Researcher: The target is the HTH-type transcriptional regulator BetI from Hyphomicrobiales: MAKRSIKEMRRDELMDAAIEVIGEVGLVNATVAAIAGKAGMSAGLVNHYFDSKQELLALAMRNLSNLFRKDILDILPADATPGERLRAIVDGSFSPQHFRGAKREAWMQFMMASQSEPAIRHLMRVTGARFVSNIRYAVKGLVPESEIDDVADGIAAMIDGFFWQIAADYDEEDFERARRICWRYVCLVIPSAGSAGQTARAVP

The starting nanobody is: QLQLVESGGGLVQAGGSMRLSCAASGSVSSYLMGWHRQAPGKQRELVAAIFAHLIRYDDSVKGRFTISRDNTKNTVYLQMNSLKVEDTAVYYCARNVRFSGGKEYWGQGTQVTVSS

Folding the sequences together gives this model.
Amino acid sequence: MAKRSIKEMRRDELMDAAIEVIGEVGLVNATVAAIAGKAGMSAGLVNHYFDSKQELLALAMRNLSNLFRKDILDILPADATPGERLRAIVDGSFSPQHFRGAKREAWMQFMMASQSEPAIRHLMRVTGARFVSNIRYAVKGLVPESEIDDVADGIAAMIDGFFWQIAADYDEEDFERARRICWRYVCLVIPSAGSAGQTARAVP
Amino acid sequence: QLQLVESGGGLVQAGGSMRLSCAASGSVSSYLMGWHRQAPGKQRELVAAIFAHLIRYDDSVKGRFTISRDNTKNTVYLQMNSLKVEDTAVYYCARNVRFSGGKEYWGQGTQVTVSS
Repeated sequence: MAKRSIKEMRRDELMDAAIEVIGEVGLVNATVAAIAGKAGMSAGLVNHYFDSKQELLALAMRNLSNLFRKDILDILPADATPGERLRAIVDGSFSPQHFRGAKREAWMQFMMASQSEPAIRHLMRVTGARFVSNIRYAVKGLVPESEIDDVADGIAAMIDGFFWQIAADYDEEDFERARRICWRYVCLVIPSAGSAGQTARAVP
Repeated sequence: QLQLVESGGGLVQAGGSMRLSCAASGSVSSYLMGWHRQAPGKQRELVAAIFAHLIRYDDSVKGRFTISRDNTKNTVYLQMNSLKVEDTAVYYCARNVRFSGGKEYWGQGTQVTVSS
């Protein structure tokens, strides 16, 4: 990507600060003034970059989702096979940095807000659909065409279930457990995904 | 298939109290659980939600209603005090929309009628 403008850098700083403030004081108390202060800016300057608190919070949620996706991409091999892509999705979804401090609390705050805020609900749905689409892409060609949607939906649902359980009731041992259980499920529904290392042994 | 069954509704005088229960056939402990209500001719609205340490109430019920859960019984409660005629509605228990845009689970509802 081309070098960012000063305006783009300031917007990114504000989105990061918003995540931190939401995690510290909750979504209701995450005022423009508090976010501006966290970013080292005046509240008046922040209004130059964003039309409303709602816009700033929506972009912060999008930033949080992009950080989640980055953790998957960071462990994805350059010429990944479909199985390697599925492994990266499982492993990256349960990276501890999603659940540290302000990020964990921000995820929980956005999930709670989605229950009554249509704009946040929409963003959560779009993010989820993109996640399922990425899994479907990796599943394509590994199972019959008629099974792609069901297999992808099942994998997504299992990852989603563990993700929110860990967010709600954090325990470091749950990361490895979630990765192990989710990967076992993937190998059961797509035996070829476990390529030479995992499926070389007899399965009972 | 997760089942949610509400109970505890009925007829109550204004100013009275009532406790609704939502029995789940599966775990409630790490899920976002909510109570919603729908009055005749109105849209369904969130009344209260619980998600780990987070609790949220609609402004119209703050200070009067309390959401809680018993993880050992897989049950979520709504204690409703100082009931008003405008609290009259069908009350639904729900287990939340997920990150992946997944399925919400809803109970069949329990009627609460507050008479003046």

Modeller: Nothing here is measured; all structures and effects on binding are computed predictions.

Researcher: Numbering sequentially along each chain, is binding lost with S to P at binder position 100?

Modeller: No, it's predicted to be preserved. This CDR3 serine touches target D160 and hydrogen-bonds to it through the backbone. Proline has no backbone NH to donate and lies against target R125, G128 and A129 instead, while binder F99 leaves target W107 and W164. The changes may offset each other. The start remains the working design.

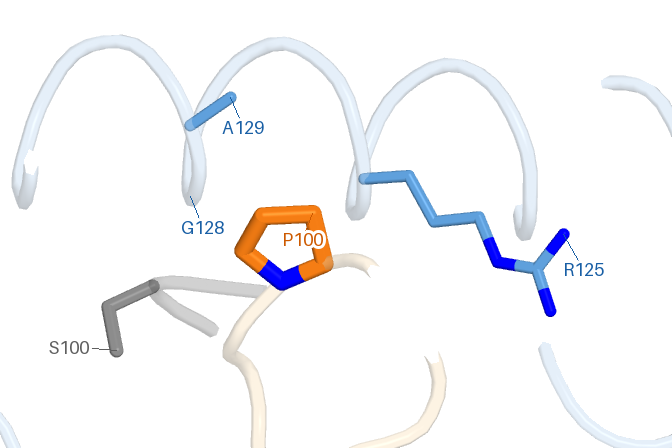
S to P at position 100 near target R125, G128 and A129, with the old binder laid onto the new pose (old side chain gray, new orange, target residues blue). These views use one predicted model apiece and draw its polar contacts as dashes; only those that persist from model to model count as bonds in the text.

Researcher: Good or bad for binding: S to L at position 30, F to L at 51 and S to L at 100?

Modeller: Bad, by prediction. In CDR1, L30 still meets target Q165, and binder L100 keeps target D160 while adding F131 and I159. But in CDR2, L51 loses target W164 and A168. That lost packing is a plausible cause, though this step doesn't isolate it.

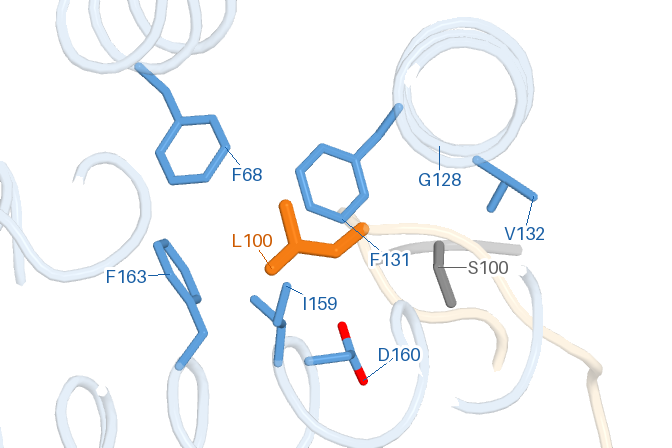
S to L at position 100, with target F131, I159 and D160.

Researcher: How should F to Y at position 99 rank against the working design?

Modeller: Level with it in predicted binding. The CDR3 ring keeps target W107 and D160 and gains F131, giving up T127, W164 and a backbone hydrogen bond with G128. Either aromatic seems acceptable, and F99 stays.

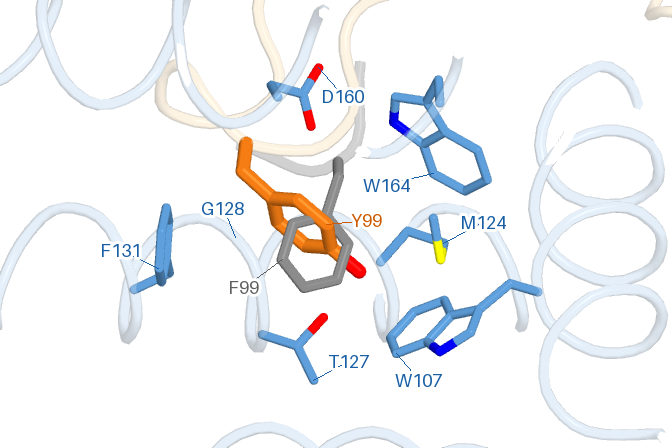
F to Y at position 99, with target W107, F131 and D160.

Researcher: Does binding rise after F to M at position 51, H to R at 53 and R to N at 56?

Modeller: No, it's predicted to fall steeply. In the working design, F51 fills a hydrophobic patch, H53 hydrogen-bonds to target E105, and R56 bonds to target S116 and pairs with E117. Asparagine cannot make that salt bridge, but the variant has no reliable placement, so the cause is uncertain.

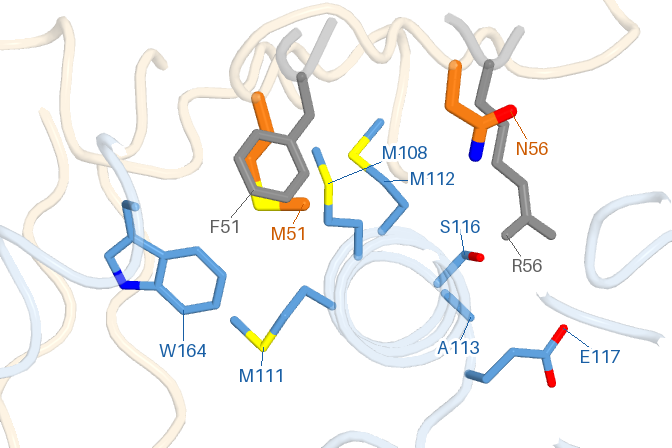
F to M at position 51 and R to N at 56, with target M108, M111, S116 and E117.

Researcher: Would a variant with L to T at position 54 bind less well than the working design?

Modeller: Yes, far less well in the prediction. This CDR2 leucine rests against target M108 and Q109, and with threonine no convincing complex emerges. A shorter, more polar side chain probably cannot cover that stretch of helix.

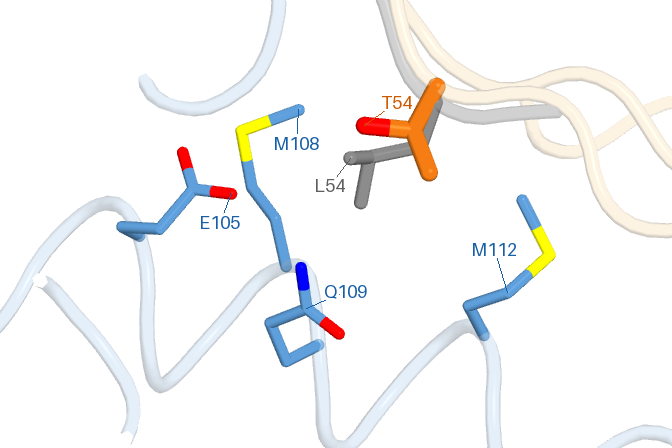
L to T at position 54, laid onto the earlier pose beside target M108 and Q109.

Researcher: Is binding lost with H to S at position 53, R to F at 98 and S to P at 100?

Modeller: No, it's expected to hold. Binder S53 gives up the histidine's contacts with target E105 and M108. In CDR3, where R98 only grazes the target, F98 meets target R121, and P100 trades target D160 for M111 and M124. The hydrogen bond to target Q115 passes from binder N96 to the V97 backbone. Gains may balance losses, and nothing is carried forward.

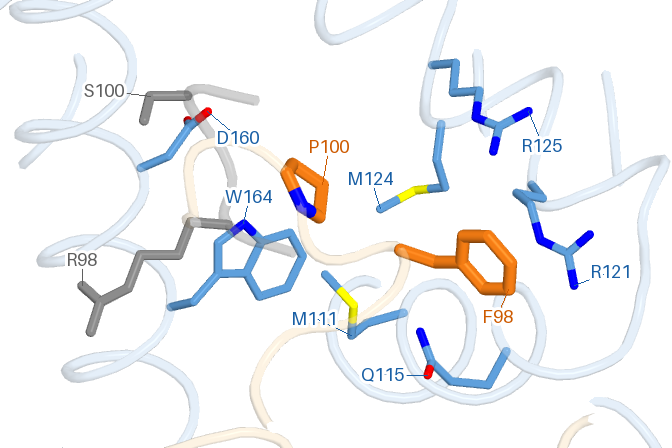
R to F at position 98 and S to P at 100 near target M111, R121 and M124, with the old binder laid onto the new pose.

Researcher: Good or bad for binding: S to D at position 30, H to S at 53 and R to K at 56?

Modeller: Very bad, as modelled, with no trustworthy pose. Binder S53 is tolerated in the previous combination, which casts suspicion on the others. Aspartate brings negative charge near target Q165 and the acidic D169, and lysine may not reproduce arginine's bonds to both target S116 and E117.

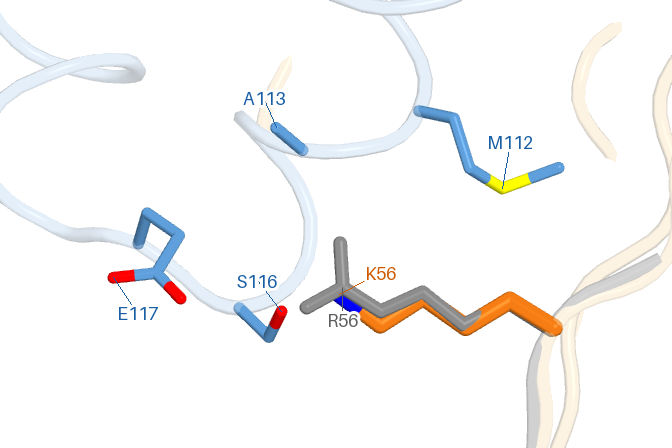
R to K at position 56, laid onto the earlier pose beside target M112, S116 and E117.

Researcher: How should S to Y at position 30, I to T at 50 and G to K at 101 rank against the working design?

Modeller: Far below it in predicted binding. Beforehand, binder S30 touches target Q165, I50 in CDR2 only brushes target M112, and G101 in CDR3 has no stable partner. Those sparse contacts don't explain the drop, and the variant's own position is unresolved.

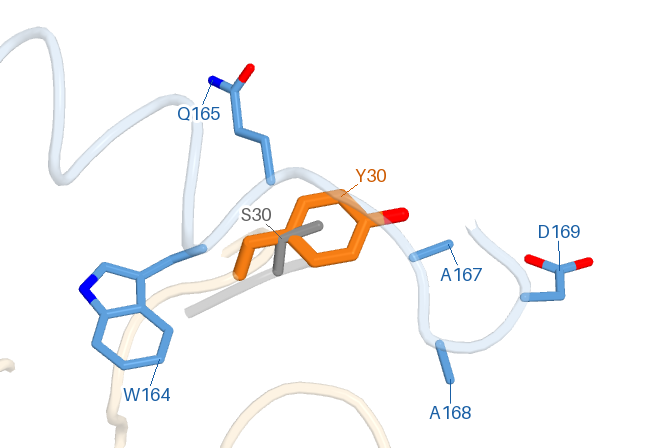
S to Y at position 30, with target Q165, A168 and D169.

Researcher: Does binding rise after S to K at position 100?

Modeller: No, the prediction stays flat. Lysine lies against target F131 and D160 but lacks serine's backbone hydrogen bond. As with proline, that bond looks dispensable. The working design is unchanged.

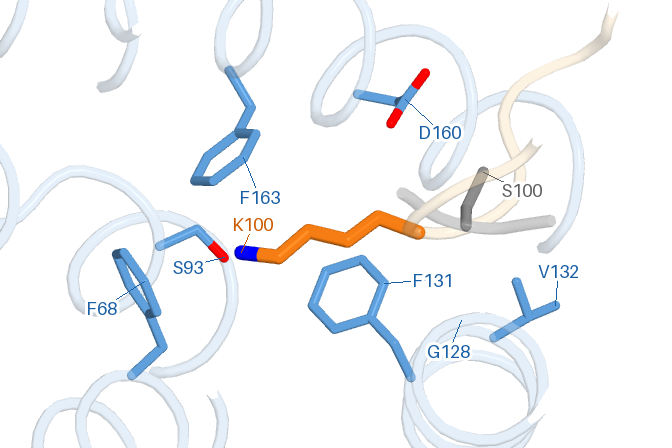
S to K at position 100, with target F131 and D160.

Researcher: Would F to L at position 51, L to K at 54 and N to R at 96 make it bind less well?

Modeller: Yes, predicted binding is much weaker. Binder F51 and L54 both cover target M108, and N96 in CDR3 hydrogen-bonds to target Q115. Shrinking the ring and adding charges beside a greasy surface could each hurt, but there is no dependable structure to tell them apart.

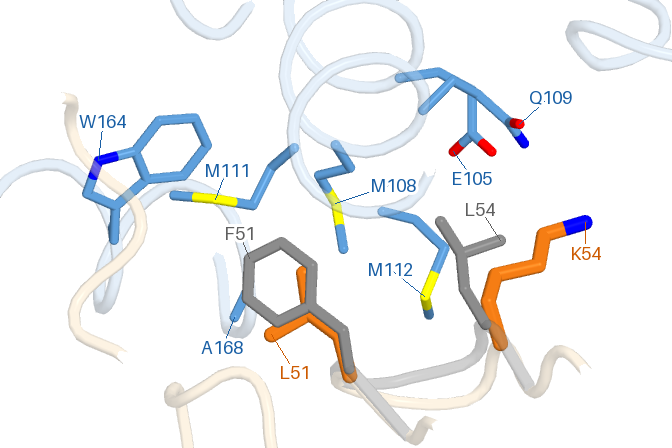
L to K at position 54 and F to L at 51, laid onto the earlier pose beside target M108, Q109 and W164.

Researcher: Is binding lost with L to W at position 32, F to A at 51 and S to K at 100?

Modeller: Yes, computed binding declines sharply, leaving no clear pose. Binder K100 is neutral alone, so the others are likelier causes. Tryptophan may crowd the spot where L32 in CDR1 meets target M111, M112 and Q115, and alanine removes the ring that reaches target W164.

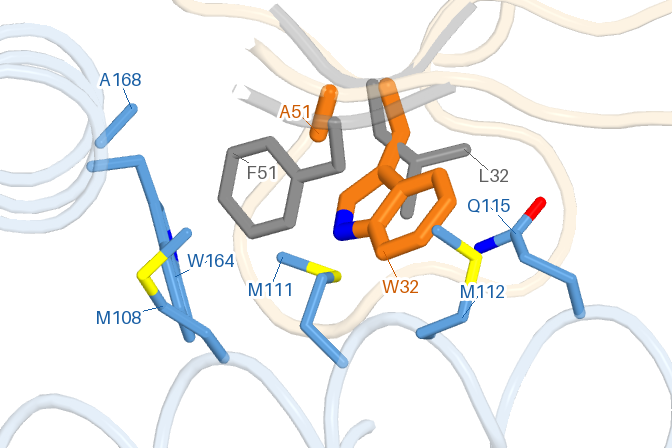
L to W at position 32 and F to A at 51, laid onto the earlier pose beside target M111, M112, Q115 and W164.

Researcher: Good or bad for binding: S to R at position 30?

Modeller: Good, by prediction. Serine only touches target Q165. Arginine lies along target Q165 and D169, hydrogen-bonds to both backbones and forms a salt bridge with D174. Its length and positive charge appear to suit this acidic edge. This variant becomes the working design.

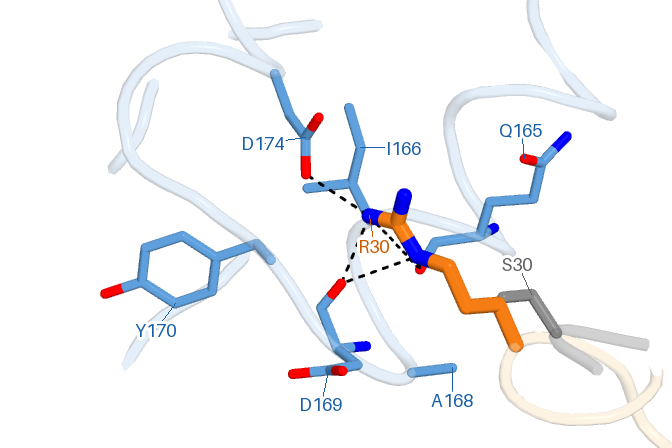
S to R at position 30, with target Q165, D169 and D174.

Researcher: How should F to L at position 51 rank against that working design?

Modeller: Far below it in modelled binding. Leucine keeps target M108 and M111 but loses W164 and A168, so it seems too small to span both helices. Hydrogen bonds from binder R30 to target Q165 and from binder R56 to target S116 also disappear.

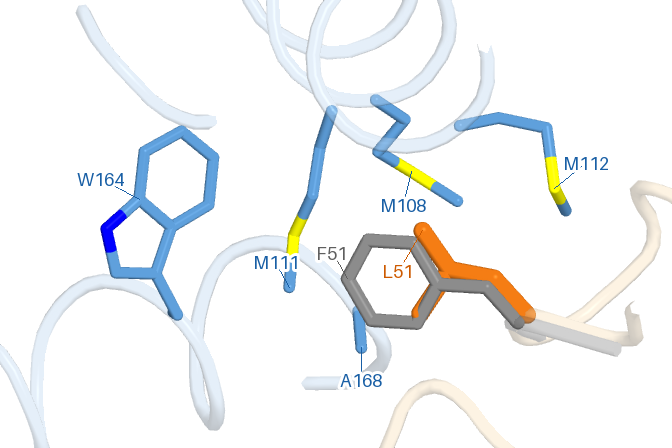
F to L at position 51, with target M108, M111, W164 and A168.

Researcher: Does binding rise after F to M at position 51?

Modeller: No, it's predicted to fall a long way. Methionine reaches the same target residues as phenylalanine, and only binder R30's bond to the target Q165 backbone goes, so the contacts explain little. Reach is apparently insufficient; the flat, rigid ring probably fits in a way neither leucine nor methionine can. F51 stays.

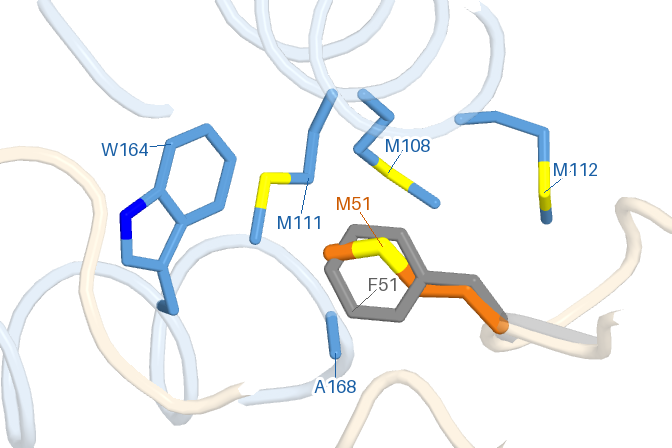
F to M at position 51, with target M108, M111, W164 and A168.

Researcher: Would Y to H at position 31, R to F at 98 and G to N at 101 make it bind less well?

Modeller: No, it's expected to bind better. In CDR1, H31 touches target Q165 without tyrosine's hydrogen bond. Binder F98 exchanges arginine's contact with target A157 and salt bridge to D160 for packing against W164, and binder N101 just grazes target A157. Aromatic packing may outweigh the lost polar bonds, but no substitution is isolated. All three join the working design.

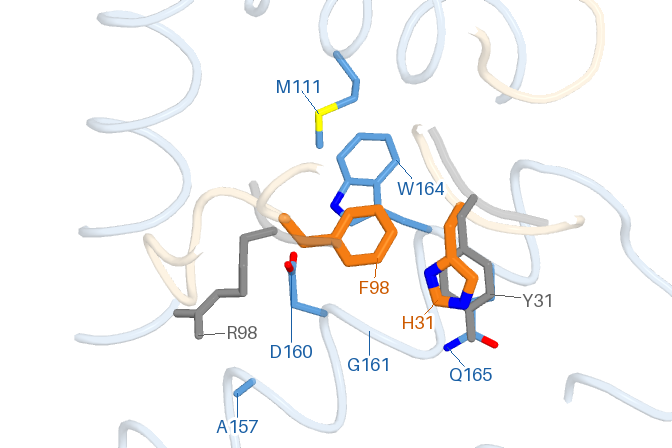
R to F at position 98 and Y to H at 31, with target D160, W164 and Q165.

Researcher: Is binding lost with R to K at position 30, I to L at 50 and I to L at 55?

Modeller: No, the prediction is a gain. Binder K30 keeps target Q165 and D169 but loses the D174 salt bridge, and both CDR2 leucines, like the isoleucines, hardly reach target M112. Binder F98 moves from target W164 to Q115 and R121, and the binder's V97 backbone replaces N96 in bonding to target Q115. These contacts don't clearly explain the gain. All three substitutions are carried forward.

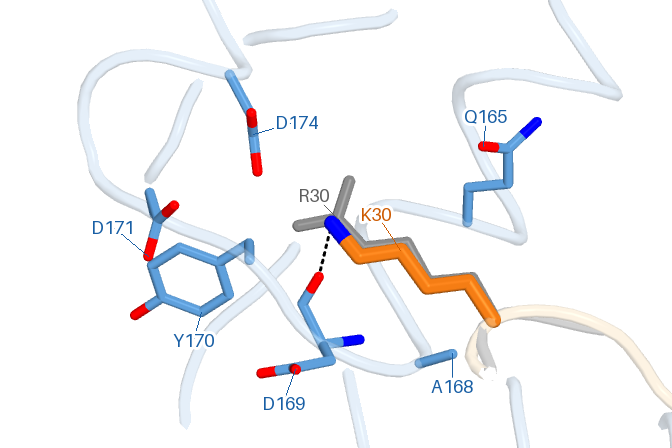
R to K at position 30, with target Q165, D169 and D174.

Researcher: Good or bad for binding: K to R at position 30, L to Y at 50 and F to Q at 98?

Modeller: Bad, as computed. Binder R30 regains the salt bridge to target D174, and Y50 still only skims target M112. Binder Q98 leaves target Q115 and R121 for D160, while binder F51 loses target M112 and binder R56 loses target A113. Removing the ring at 98 or adding bulk at 50 could be responsible. None is kept.

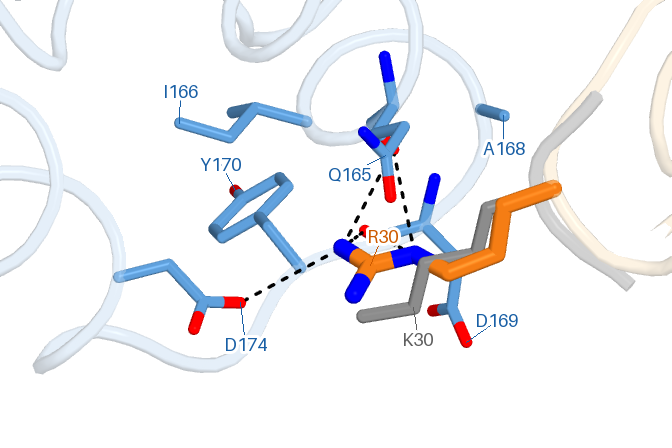
K to R at position 30, with target Q165, D169 and D174.

Researcher: Which design ranks best overall?

Modeller: The one carrying K30, H31, L50, L55, F98 and N101. It has a confidently modelled interface and is predicted to bind far better than the start: QLQLVESGGGLVQAGGSMRLSCAASGSVSKHLMGWHRQAPGKQRELVAALFAHLLRYDDSVKGRFTISRDNTKNTVYLQMNSLKVEDTAVYYCARNVFFSNGKEYWGQGTQVTVSS

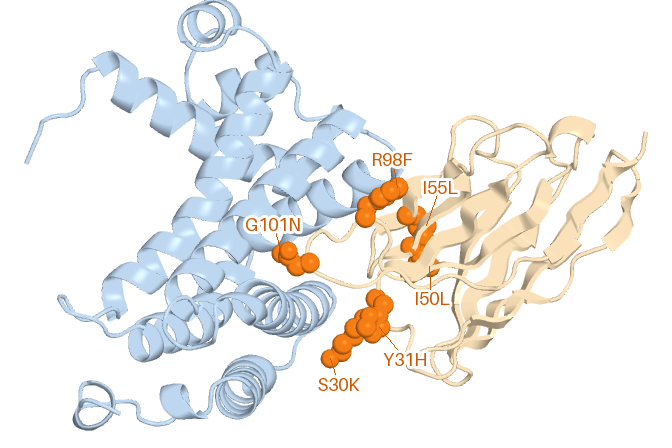
The whole final complex, with the target pale blue, the binder pale orange and side chains that differ from the start as orange spheres.

Researcher: What does this target want from a binder?

Modeller: The predictions favor hydrophobic cover over target M108, M111, M112, W164 and A168. The clearest preferences are phenylalanine at binder position 51 and leucine at 54, with L32 and an aromatic at 99 alongside. Around that core, binder R56 pairs with target S116 and E117, and a long, positive side chain at 30 suits the region around target D169. Phenylalanine at 98 belongs to the best designs, though its evidence comes only from combinations. Position 100 tolerates serine, proline or lysine.

The predictions argue against replacing the ring at 51, even with leucine or methionine, and against a short polar residue such as threonine at 54. Less certainly, since these come only in groups, they disfavor an acid at 30, extra bulk at 32 and giving up arginine at 56.